Q: The target is a GAF domain-containing protein from Ammoniphilus, and the binder is a nanobody. How does the starting design sit, and where do the judgments about binding come from?

Target sequence: MSMAADIVTLELIAAVHQVTEVDQTTYDHLVHRLQNQVAHFDWVGIYLLDSLNEYDLKASSGDQMPESIARKAILQVPITSSCEEVLGRITVTSKTAIAFDESDYTSLEALAYEIGKKVEQSLKNHQ
Starting design: QVQLVESGGGLVQAGGSLRLSCTASGYSISTFTLAWYRQAPGKERELVAAIGPSGRTYYADSVKGRFTISRDNTKNTVSLQMDSLKPEDTAVYYCNAKDVLSPSDKLETFWGQGTQVTVSS

A model of the two together, with the target as the first chain:
Amino acid sequence: MSMAADIVTLELIAAVHQVTEVDQTTYDHLVHRLQNQVAHFDWVGIYLLDSLNEYDLKASSGDQMPESIARKAILQVPITSSCEEVLGRITVTSKTAIAFDESDYTSLEALAYEIGKKVEQSLKNHQ
Amino acid sequence: QVQLVESGGGLVQAGGSLRLSCTASGYSISTFTLAWYRQAPGKERELVAAIGPSGRTYYADSVKGRFTISRDNTKNTVSLQMDSLKPEDTAVYYCNAKDVLSPSDKLETFWGQGTQVTVSS
Repeated sequence: MSMAADIVTLELIAAVHQVTEVDQTTYDHLVHRLQNQVAHFDWVGIYLLDSLNEYDLKASSGDQMPESIARKAILQVPITSSCEEVLGRITVTSKTAIAFDESDYTSLEALAYEIGKKVEQSLKNHQ
Repeated sequence: QVQLVESGGGLVQAGGSLRLSCTASGYSISTFTLAWYRQAPGKERELVAAIGPSGRTYYADSVKGRFTISRDNTKNTVSLQMDSLKPEDTAVYYCNAKDVLSPSDKLETFWGQGTQVTVSS
């Protein structure tokens, strides 16, 4: 049951707004806060695309993503630029089947959108 | 394997309208970001419009207010309504789909073969 996903993500959006660039410390904070404070978020990972369009794991709330036998549900949202270019994704898994609702999706999507704006700005600043 | 087929291109006078359609086969597009790109001769391909799986849209500045992107997941189609067409809109228009919600290690991207739009003065 997601009782706090929208509140947790609003707090994390505020944290993302406070940084000039999203660095490793920020990615680690985001994944650990989501996993710790949303009861059915059992594993959280943030990925960025590399130059070969392969997803590179930047941070996770535990070890590797649980194998499909161990996880019952998965929720993913893209991290996108202002023009809907894919920059990465946020992946959440749960040991509970049918764990995720629309509020979980929309909350994570909002967070991913704000991360995407910062990643896009960082790319422009280092050109 | 997703295959994309564009239709609706053609010759139209300036100020006219066309509706492009792109139908996917193989798999549902519900998890995809869908887009239209265009390429005029001698120019780089450029993004015209995009629509994400949740319905969030983007438009290039040159087409805002004139073009409308839409999707119909039940018909597995994405469309581009193009109004108030200008000669500068003349290009080959390409349908693009990216499977953004797949758990795959790699972003799967698919392109159509393109459809010609020609806008005469």

A: Every structure and every effect on binding here is computed by a prediction model, not measured, so whether any design really binds is unknown. Numbering is sequential along each chain. In the starting model, the nanobody's CDR2 faces target helix residues and the nearby loop: S54 hydrogen-bonds to the target's E109, R56 packs on E84 and Y113, and A50 packs on E84. Binder Y58 and framework L47 rest on the target's C83. CDR3 runs along target strands. Its L107 packs on the target's L49, Y55 and V86, its V100 packs on P78 and V86, and several of its contacts come from backbone rather than side chains.

Q: Take D105P in CDR3 first. What does D105 do, and does the swap matter?

A: D105 pairs backbone to backbone with the target's Y55. The variant ranks about level with the starting design, which stays the best design so far. P105 keeps the same pairing, so the aspartate side chain probably contributes little here.

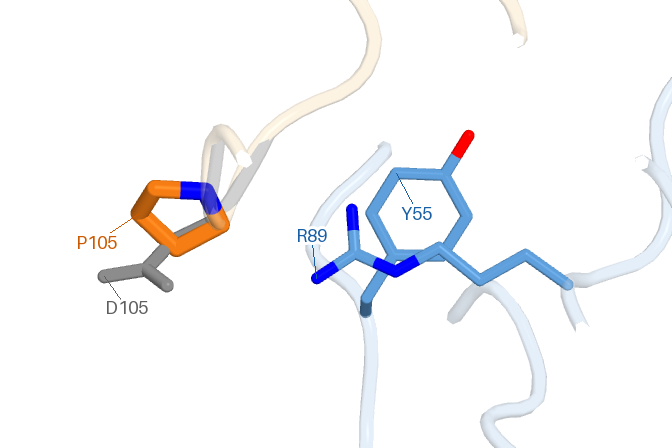
Close-up of D105P near the target's Y55 and R89, with the old side chain in gray, the new one in orange and the target's residues in blue. The close-ups each come from a single predicted structure, whose polar contacts are dashed; the description keeps to bonds found in a majority of the models.

Q: What about S102K, also in CDR3?

A: The backbone of S102 hydrogen-bonds to the target's Q76 and R89. Computed binding stays essentially flat, and the starting design is kept. K102 holds the backbone bond to Q76 but not the one to R89. Because the backbone makes these bonds, a new side chain may have little direct say in them.

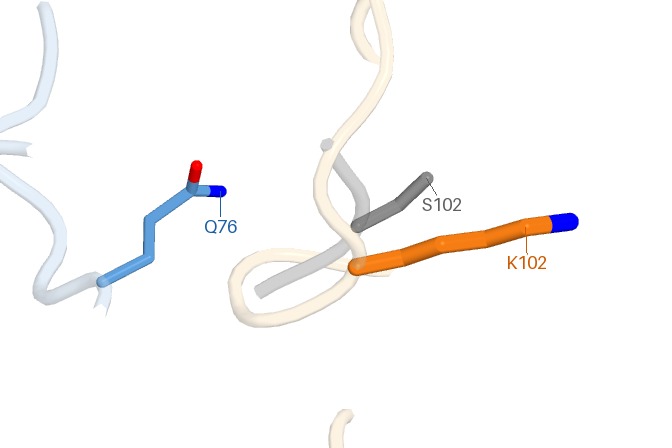
Close-up of S102K beside the target's Q76.

Q: Now three CDR2 swaps at once: S54F+R56H+Y58N. What is being replaced?

A: S54 bonds to the target's E109, R56 packs on E84 and Y113, and Y58 packs on C83. The variant is expected to leave affinity roughly unchanged, so it isn't carried forward. F54 now packs on the target's Y105, while H56 only grazes E109. N58 hydrogen-bonds to E84 and to the backbone of S82, and L47 gains contact with E84. Gains and losses may offset each other, but the individual effects can't be separated.

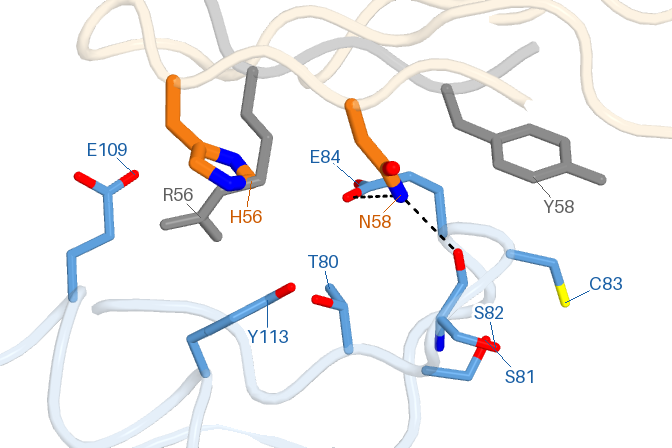
Close-up of Y58N and R56H near the target's S82, C83, E84, E109 and Y113.

Q: And R56N alone?

A: This tests the arginine that packs on the target's E84 and Y113. The variant is predicted to bind more weakly, and the starting design remains the best so far. N56 just skims E84. New contacts elsewhere, including an S54 hydrogen bond to the target's Y105, don't make up for it. Asparagine is shorter and uncharged, so it likely gives up both reach and attraction to the acidic E84.

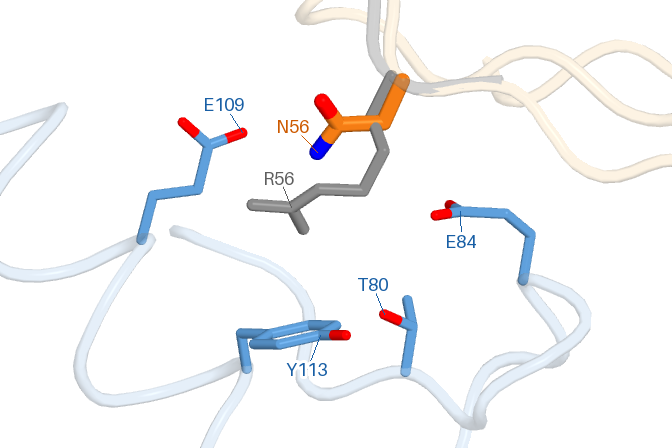
Close-up of R56N near the target's E84, E109 and Y113.

Q: S54K puts a long, positive side chain where a small polar one was. How does it fare?

A: S54 offers one hydrogen bond, to the target's E109. The swap is expected to enhance affinity, and K54 is carried forward in the new best design. The lysine forms a salt bridge with the target's E102 and packs on Y105. Its positive charge suits this acidic patch, which probably explains the gain, even though S102 loses its backbone bond to R89.

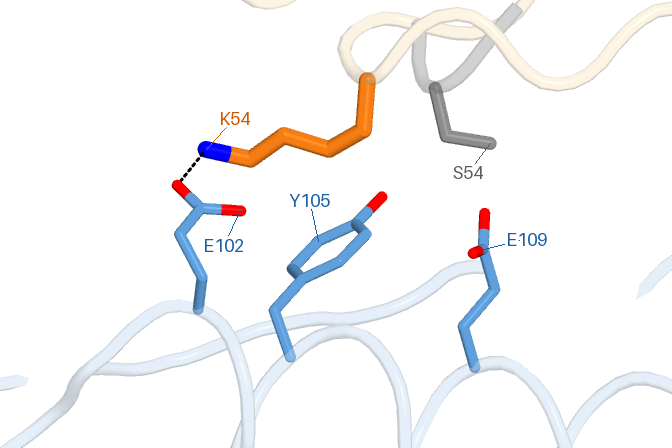
Close-up of S54K near the target's E102, Y105 and E109.

Q: With K54 in place, what happens with L101V+S102H?

A: L101 packs on the target's Y105, and the backbones of both L101 and S102 hydrogen-bond to Q76. The pair is expected to reduce affinity, so the K54 design stands. Both backbone bonds survive, but V101 no longer packs on Y105. Valine's smaller side chain may be part of the reason, though the pair doesn't show which swap is responsible.

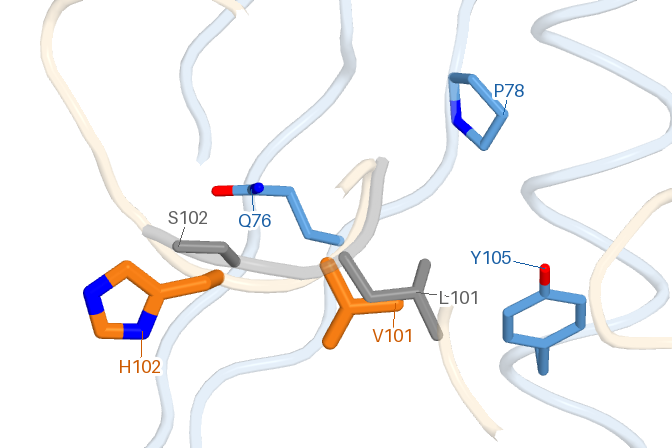
Close-up of L101V and S102H near the target's Q76, P78 and Y105.

Q: Next is R56P+S102T+L107Y. What is at stake?

A: Quite a lot. In the best design so far, R56 forms a salt bridge with the target's E84 and packs on E109 and Y113. S102 has its backbone bond to Q76. L107 packs on L49, Y55 and V86 and pairs through its backbone with N53. Computed binding goes down sharply, and the variant is dropped. The model can't place it reliably, so there are no new contacts to interpret. Proline can't replace arginine's charge, but blame can't be divided among the three.

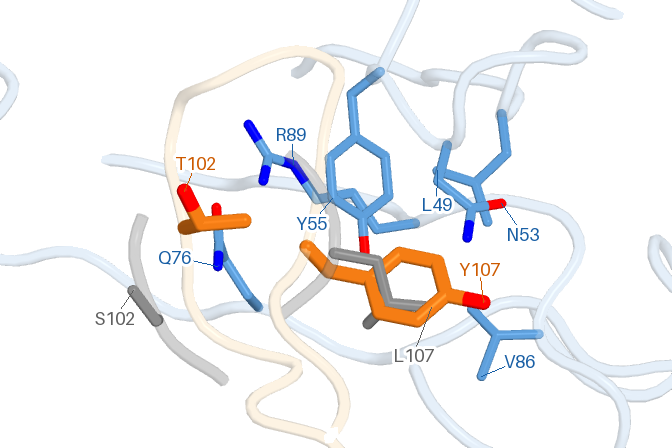
Close-up of L107Y and S102T, with the variant laid onto the earlier design's pose, near the target's L49, Y55, Q76 and V86.

Q: How about K106R+T109I, at the far end of CDR3?

A: K106 packs on the target's E54, and T109 has no steady contact. This variant ranks higher and becomes the best design so far, with both swaps kept. R106 still packs on E54, and adds a salt bridge to it and a hydrogen bond to the backbone of L52. I109 merely brushes N53. The arginine's added polar contacts are the likelier source of the gain, but the two swaps weren't separated.

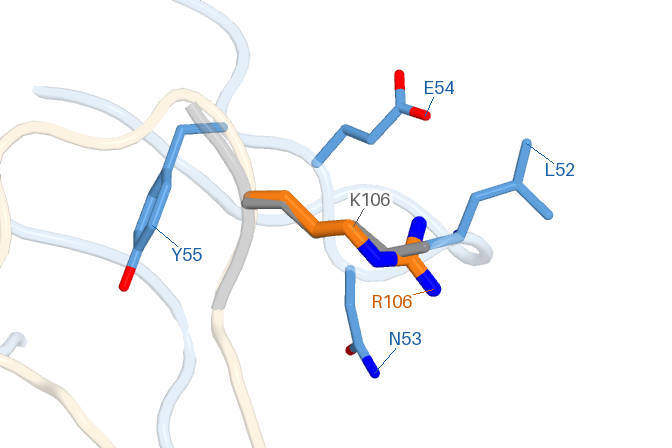
Close-up of K106R near the target's L52, N53, E54 and Y55.

Q: Then K54T+S104D+R106L, which changes two charged residues?

A: K54 and R106 hold salt bridges to the target's E102 and E54, while the backbone of S104 bonds to R89. The variant is predicted to bind far more weakly, so K54 and R106 stay. T54 still packs on Y105 and also on E109, and L106 packs on N53 and E54, but neither carries a charge. D104 hardly meets R89, although neighboring D105 gains a salt bridge to it. L101 and S102 also lose their backbone bonds to Q76. Losing two positive charges beside acidic residues probably hurts, though the share of each swap is unknown.

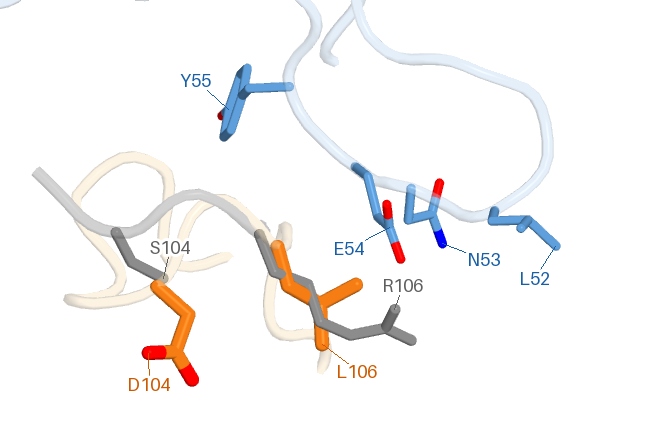
Close-up of R106L and S104D near the target's L52, N53, E54 and Y55.

Q: What does A50G+D105S+I109R do?

A: A50 packs on the target's E84, D105 pairs through its backbone with Y55, and I109 only brushes N53. Together the swaps are expected to hurt, and the best design so far is unchanged. S105 keeps the backbone pairing, and R109 even gains a hydrogen bond to N53 and a salt bridge with E85. G50, however, touches nothing steadily. The lost alanine contact may matter, but the contacts don't fully explain the drop.

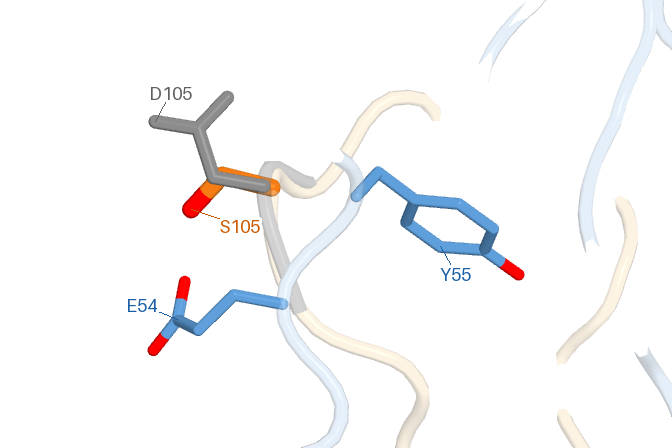
Close-up of D105S near the target's E54 and Y55.

Q: And V100P+L101M+R106I?

A: V100 packs on the target's P78. L101 packs on Y105 and bonds through its backbone to Q76, and R106 has its salt bridge to E54. The variant ranks much lower and is set aside. P100 packs on P78 and V86, M101 packs on Q76 without the backbone bond, and I106 packs on N53 and E54. Isoleucine can't replace arginine's charge next to E54, which is a plausible part of the loss, but only a part of a three-way change.

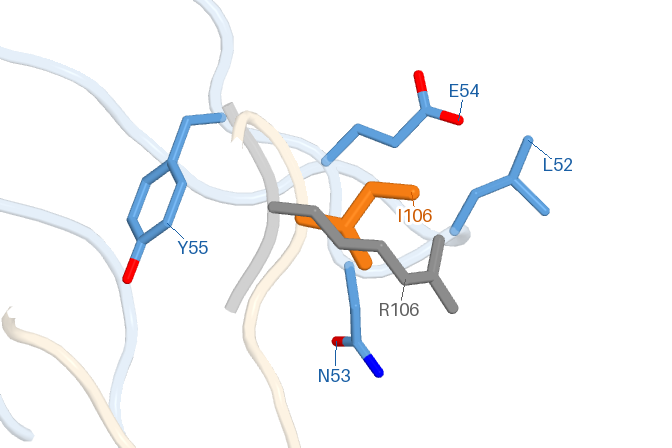
Close-up of R106I near the target's L52, N53, E54 and Y55.

Q: A50V+L101R+R106K returns a lysine to position 106. Does keeping the charge there suffice?

A: The residues replaced are A50 on the target's E84, L101 on Y105 and Q76, and R106 on E54 and the backbone of L52. Computed binding falls steeply, so R106 stays. V50 and R101 reproduce the earlier contacts at their positions. K106 packs on E54 but lacks the salt bridge and the bond to L52, and R56 loses its own salt bridge to E84. These lost polar contacts may contribute; which swap starts the trouble is unclear.

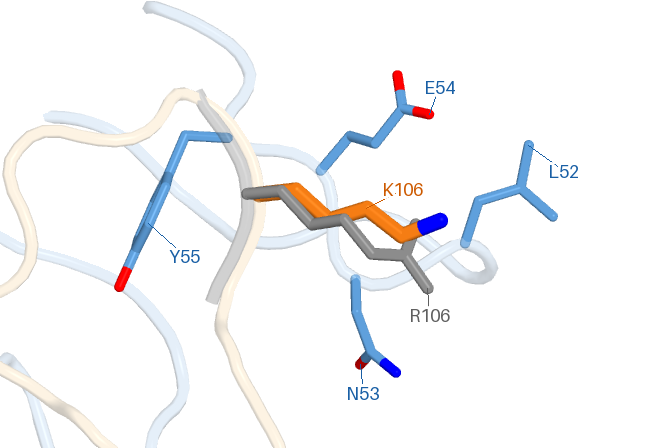
Close-up of R106K near the target's L52, N53, E54 and Y55.

Q: What of L101Q+D105N+L107W?

A: L101 packs on the target's Y105, D105 pairs with Y55, and L107 packs on L49, Y55 and V86 while pairing with N53. The trio is expected to reduce affinity severely, and nothing is carried forward. The variant has no dependable modelled pose. Tryptophan is much bulkier than leucine and may not fit the space L107 occupies, but the other two swaps cloud that inference.

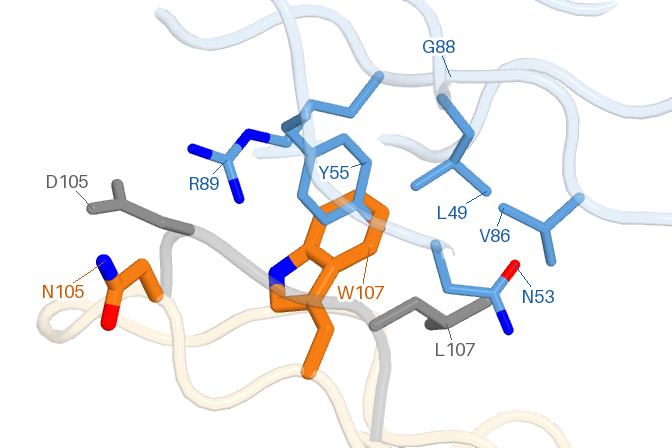
Close-up of L107W and D105N, with the variant laid onto the earlier design's pose, near the target's L49, N53, Y55 and V86.

Q: K54R trades one positive side chain for another. Any difference?

A: K54 forms a salt bridge with the target's E102 and packs on Y105. The variant ranks on a par with the best design so far, which keeps its lysine. R54 makes the same two contacts, consistent with positive charge mattering more than the exact side chain.

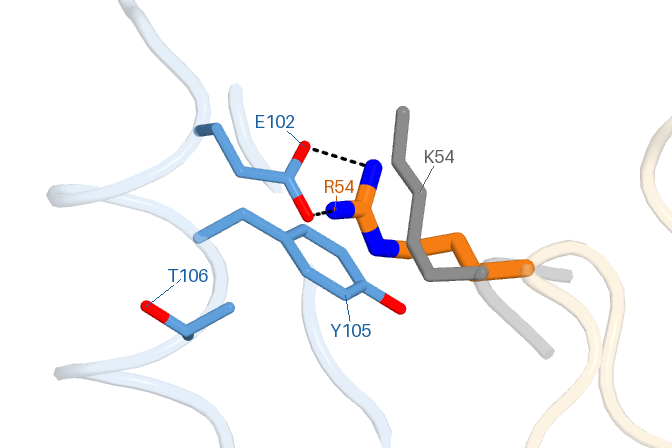
Close-up of K54R near the target's E102, Y105 and T106.

Q: And L101V+L107P?

A: L101 packs on the target's Y105 and bonds through its backbone to Q76. L107 packs on L49, Y55 and V86 and pairs with N53. The variant is predicted to bind far more weakly, and the best design doesn't change. Its placement is too uncertain to read contacts from. Proline has a smaller, more rigid side chain than leucine, which may suit position 107 poorly, but the double swap leaves that unproven.

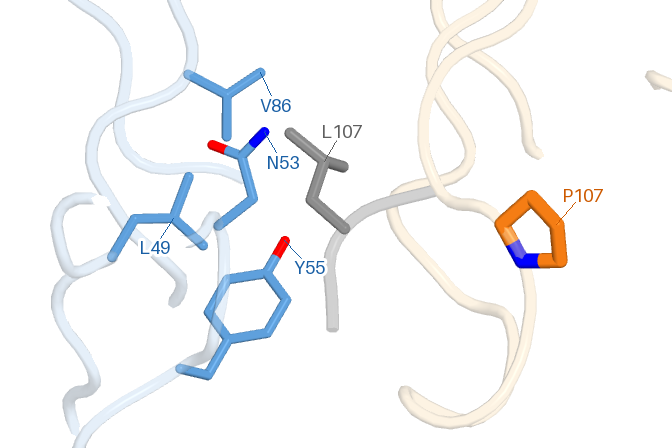
Close-up of L107P, with the variant laid onto the earlier design's pose, near the target's L49, N53, Y55 and V86.

Q: T33I+L101G+P103L adds two greasy side chains and removes one. Where does that lead?

A: T33 has no steady contact, L101 packs on the target's Y105 and bonds to Q76, and P103 just grazes Q76 and R89. The variant is expected to help, and all three swaps enter the new best design. I33 packs on the target's P78 and L103 on I74. G101 barely meets Q76, but the backbone of V100 now bonds there. The new hydrophobic contacts probably outweigh what L101 gives up, although the swaps were only seen together.

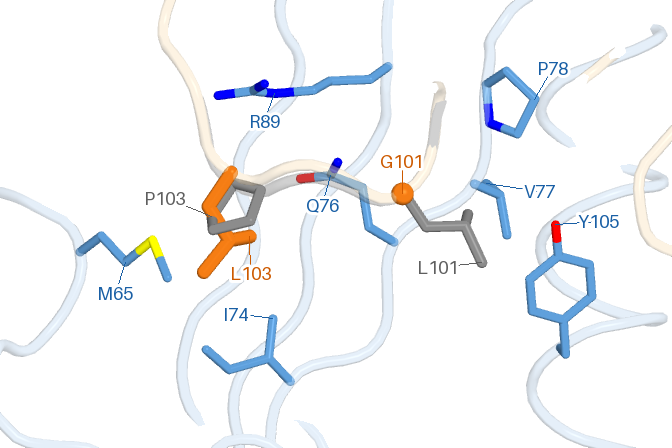
Close-up of P103L and L101G near the target's M65, I74, Q76, P78 and Y105.

Q: Does K54S+D105G disturb this design?

A: K54 has its salt bridge to the target's E102 and packs on Y105, and D105 pairs with Y55. Computed binding barely moves, so the best design so far is retained. G105 keeps the backbone pairing, again pointing away from the side chain. S54 hydrogen-bonds to E109 instead. The contacts don't explain why losing the lysine costs so little here, when gaining it helped earlier.

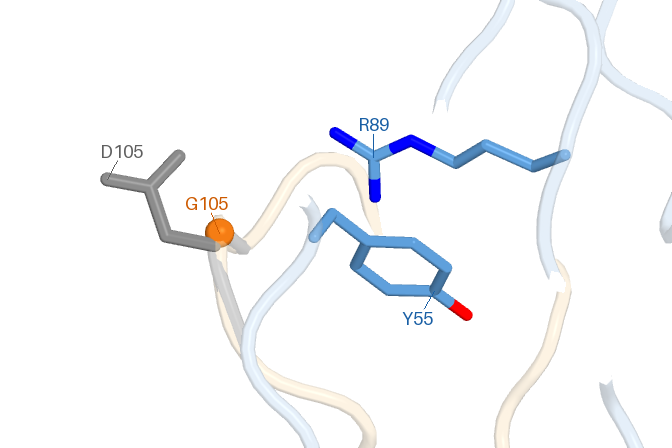
Close-up of D105G near the target's Y55 and R89.

Q: And K54G+Y58F+L107Q?

A: K54 holds E102 and Y105 on the target, Y58 packs on C83, and L107 packs on L49, Y55 and V86. The variant ranks far lower and is rejected. G54 hardly reaches the helix, while F58 still packs on C83. Q107 keeps its backbone pairing with N53 but loses Y55 and V86. A polar side chain probably suits that hydrophobic spot poorly, though the glycine may also contribute.

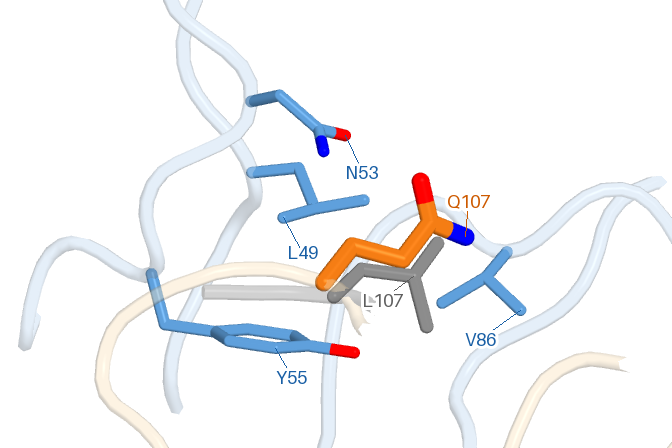
Close-up of L107Q near the target's L49, N53, Y55 and V86.

Q: So which design ends up on top?

A: The one carrying T33I+S54K+L101G+P103L+K106R+T109I. It is predicted to bind much more tightly than the starting design, with a confidently modelled interface.

Final design: QVQLVESGGGLVQAGGSLRLSCTASGYSISTFILAWYRQAPGKERELVAAIGPKGRTYYADSVKGRFTISRDNTKNTVSLQMDSLKPEDTAVYYCNAKDVGSLSDRLEIFWGQGTQVTVSS

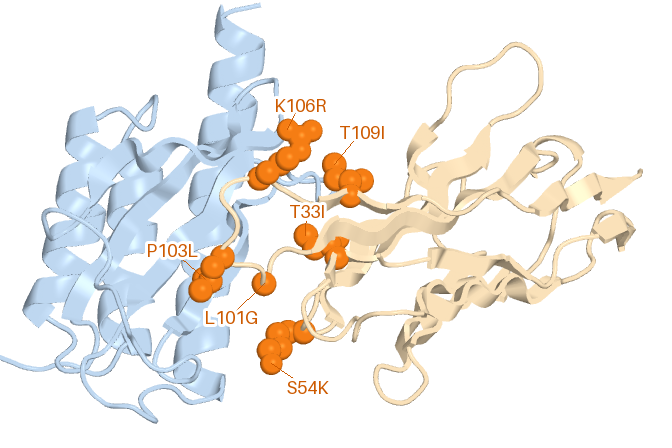
The whole final complex, with the target in pale blue, the binder in pale orange and the side chains that differ from the start as orange spheres.

Q: What, then, does this target want from a binder?

A: The predictions favor a hydrophobic CDR3 anchor flanked by positive charges. At 107, they favor keeping leucine against the target's L49, Y55 and V86: tyrosine, tryptophan, proline and glutamine all appear in variants that fall sharply, though always with other swaps. At 106, arginine facing E54 looks best, and variants with leucine, isoleucine or lysine there do much worse, again in combinations.

In CDR2, arginine at 56 is worth keeping near E84, E109 and Y113; asparagine alone weakens predicted binding. At 54, lysine or arginine suits E102 and Y105, but serine did as well in the later design, so the charge is helpful rather than essential. Small A50 is a cautious choice, since both variants that change it rank lower.

Isoleucine at 33 and leucine at 103 appear to add useful contact with P78 and I74, with glycine at 101 tolerated alongside them. At 105 the backbone pairing with Y55 seems to matter more than the side chain, as proline alone changes nothing. Above all, the predictions advise against disturbing L107 or stripping the charge from R106.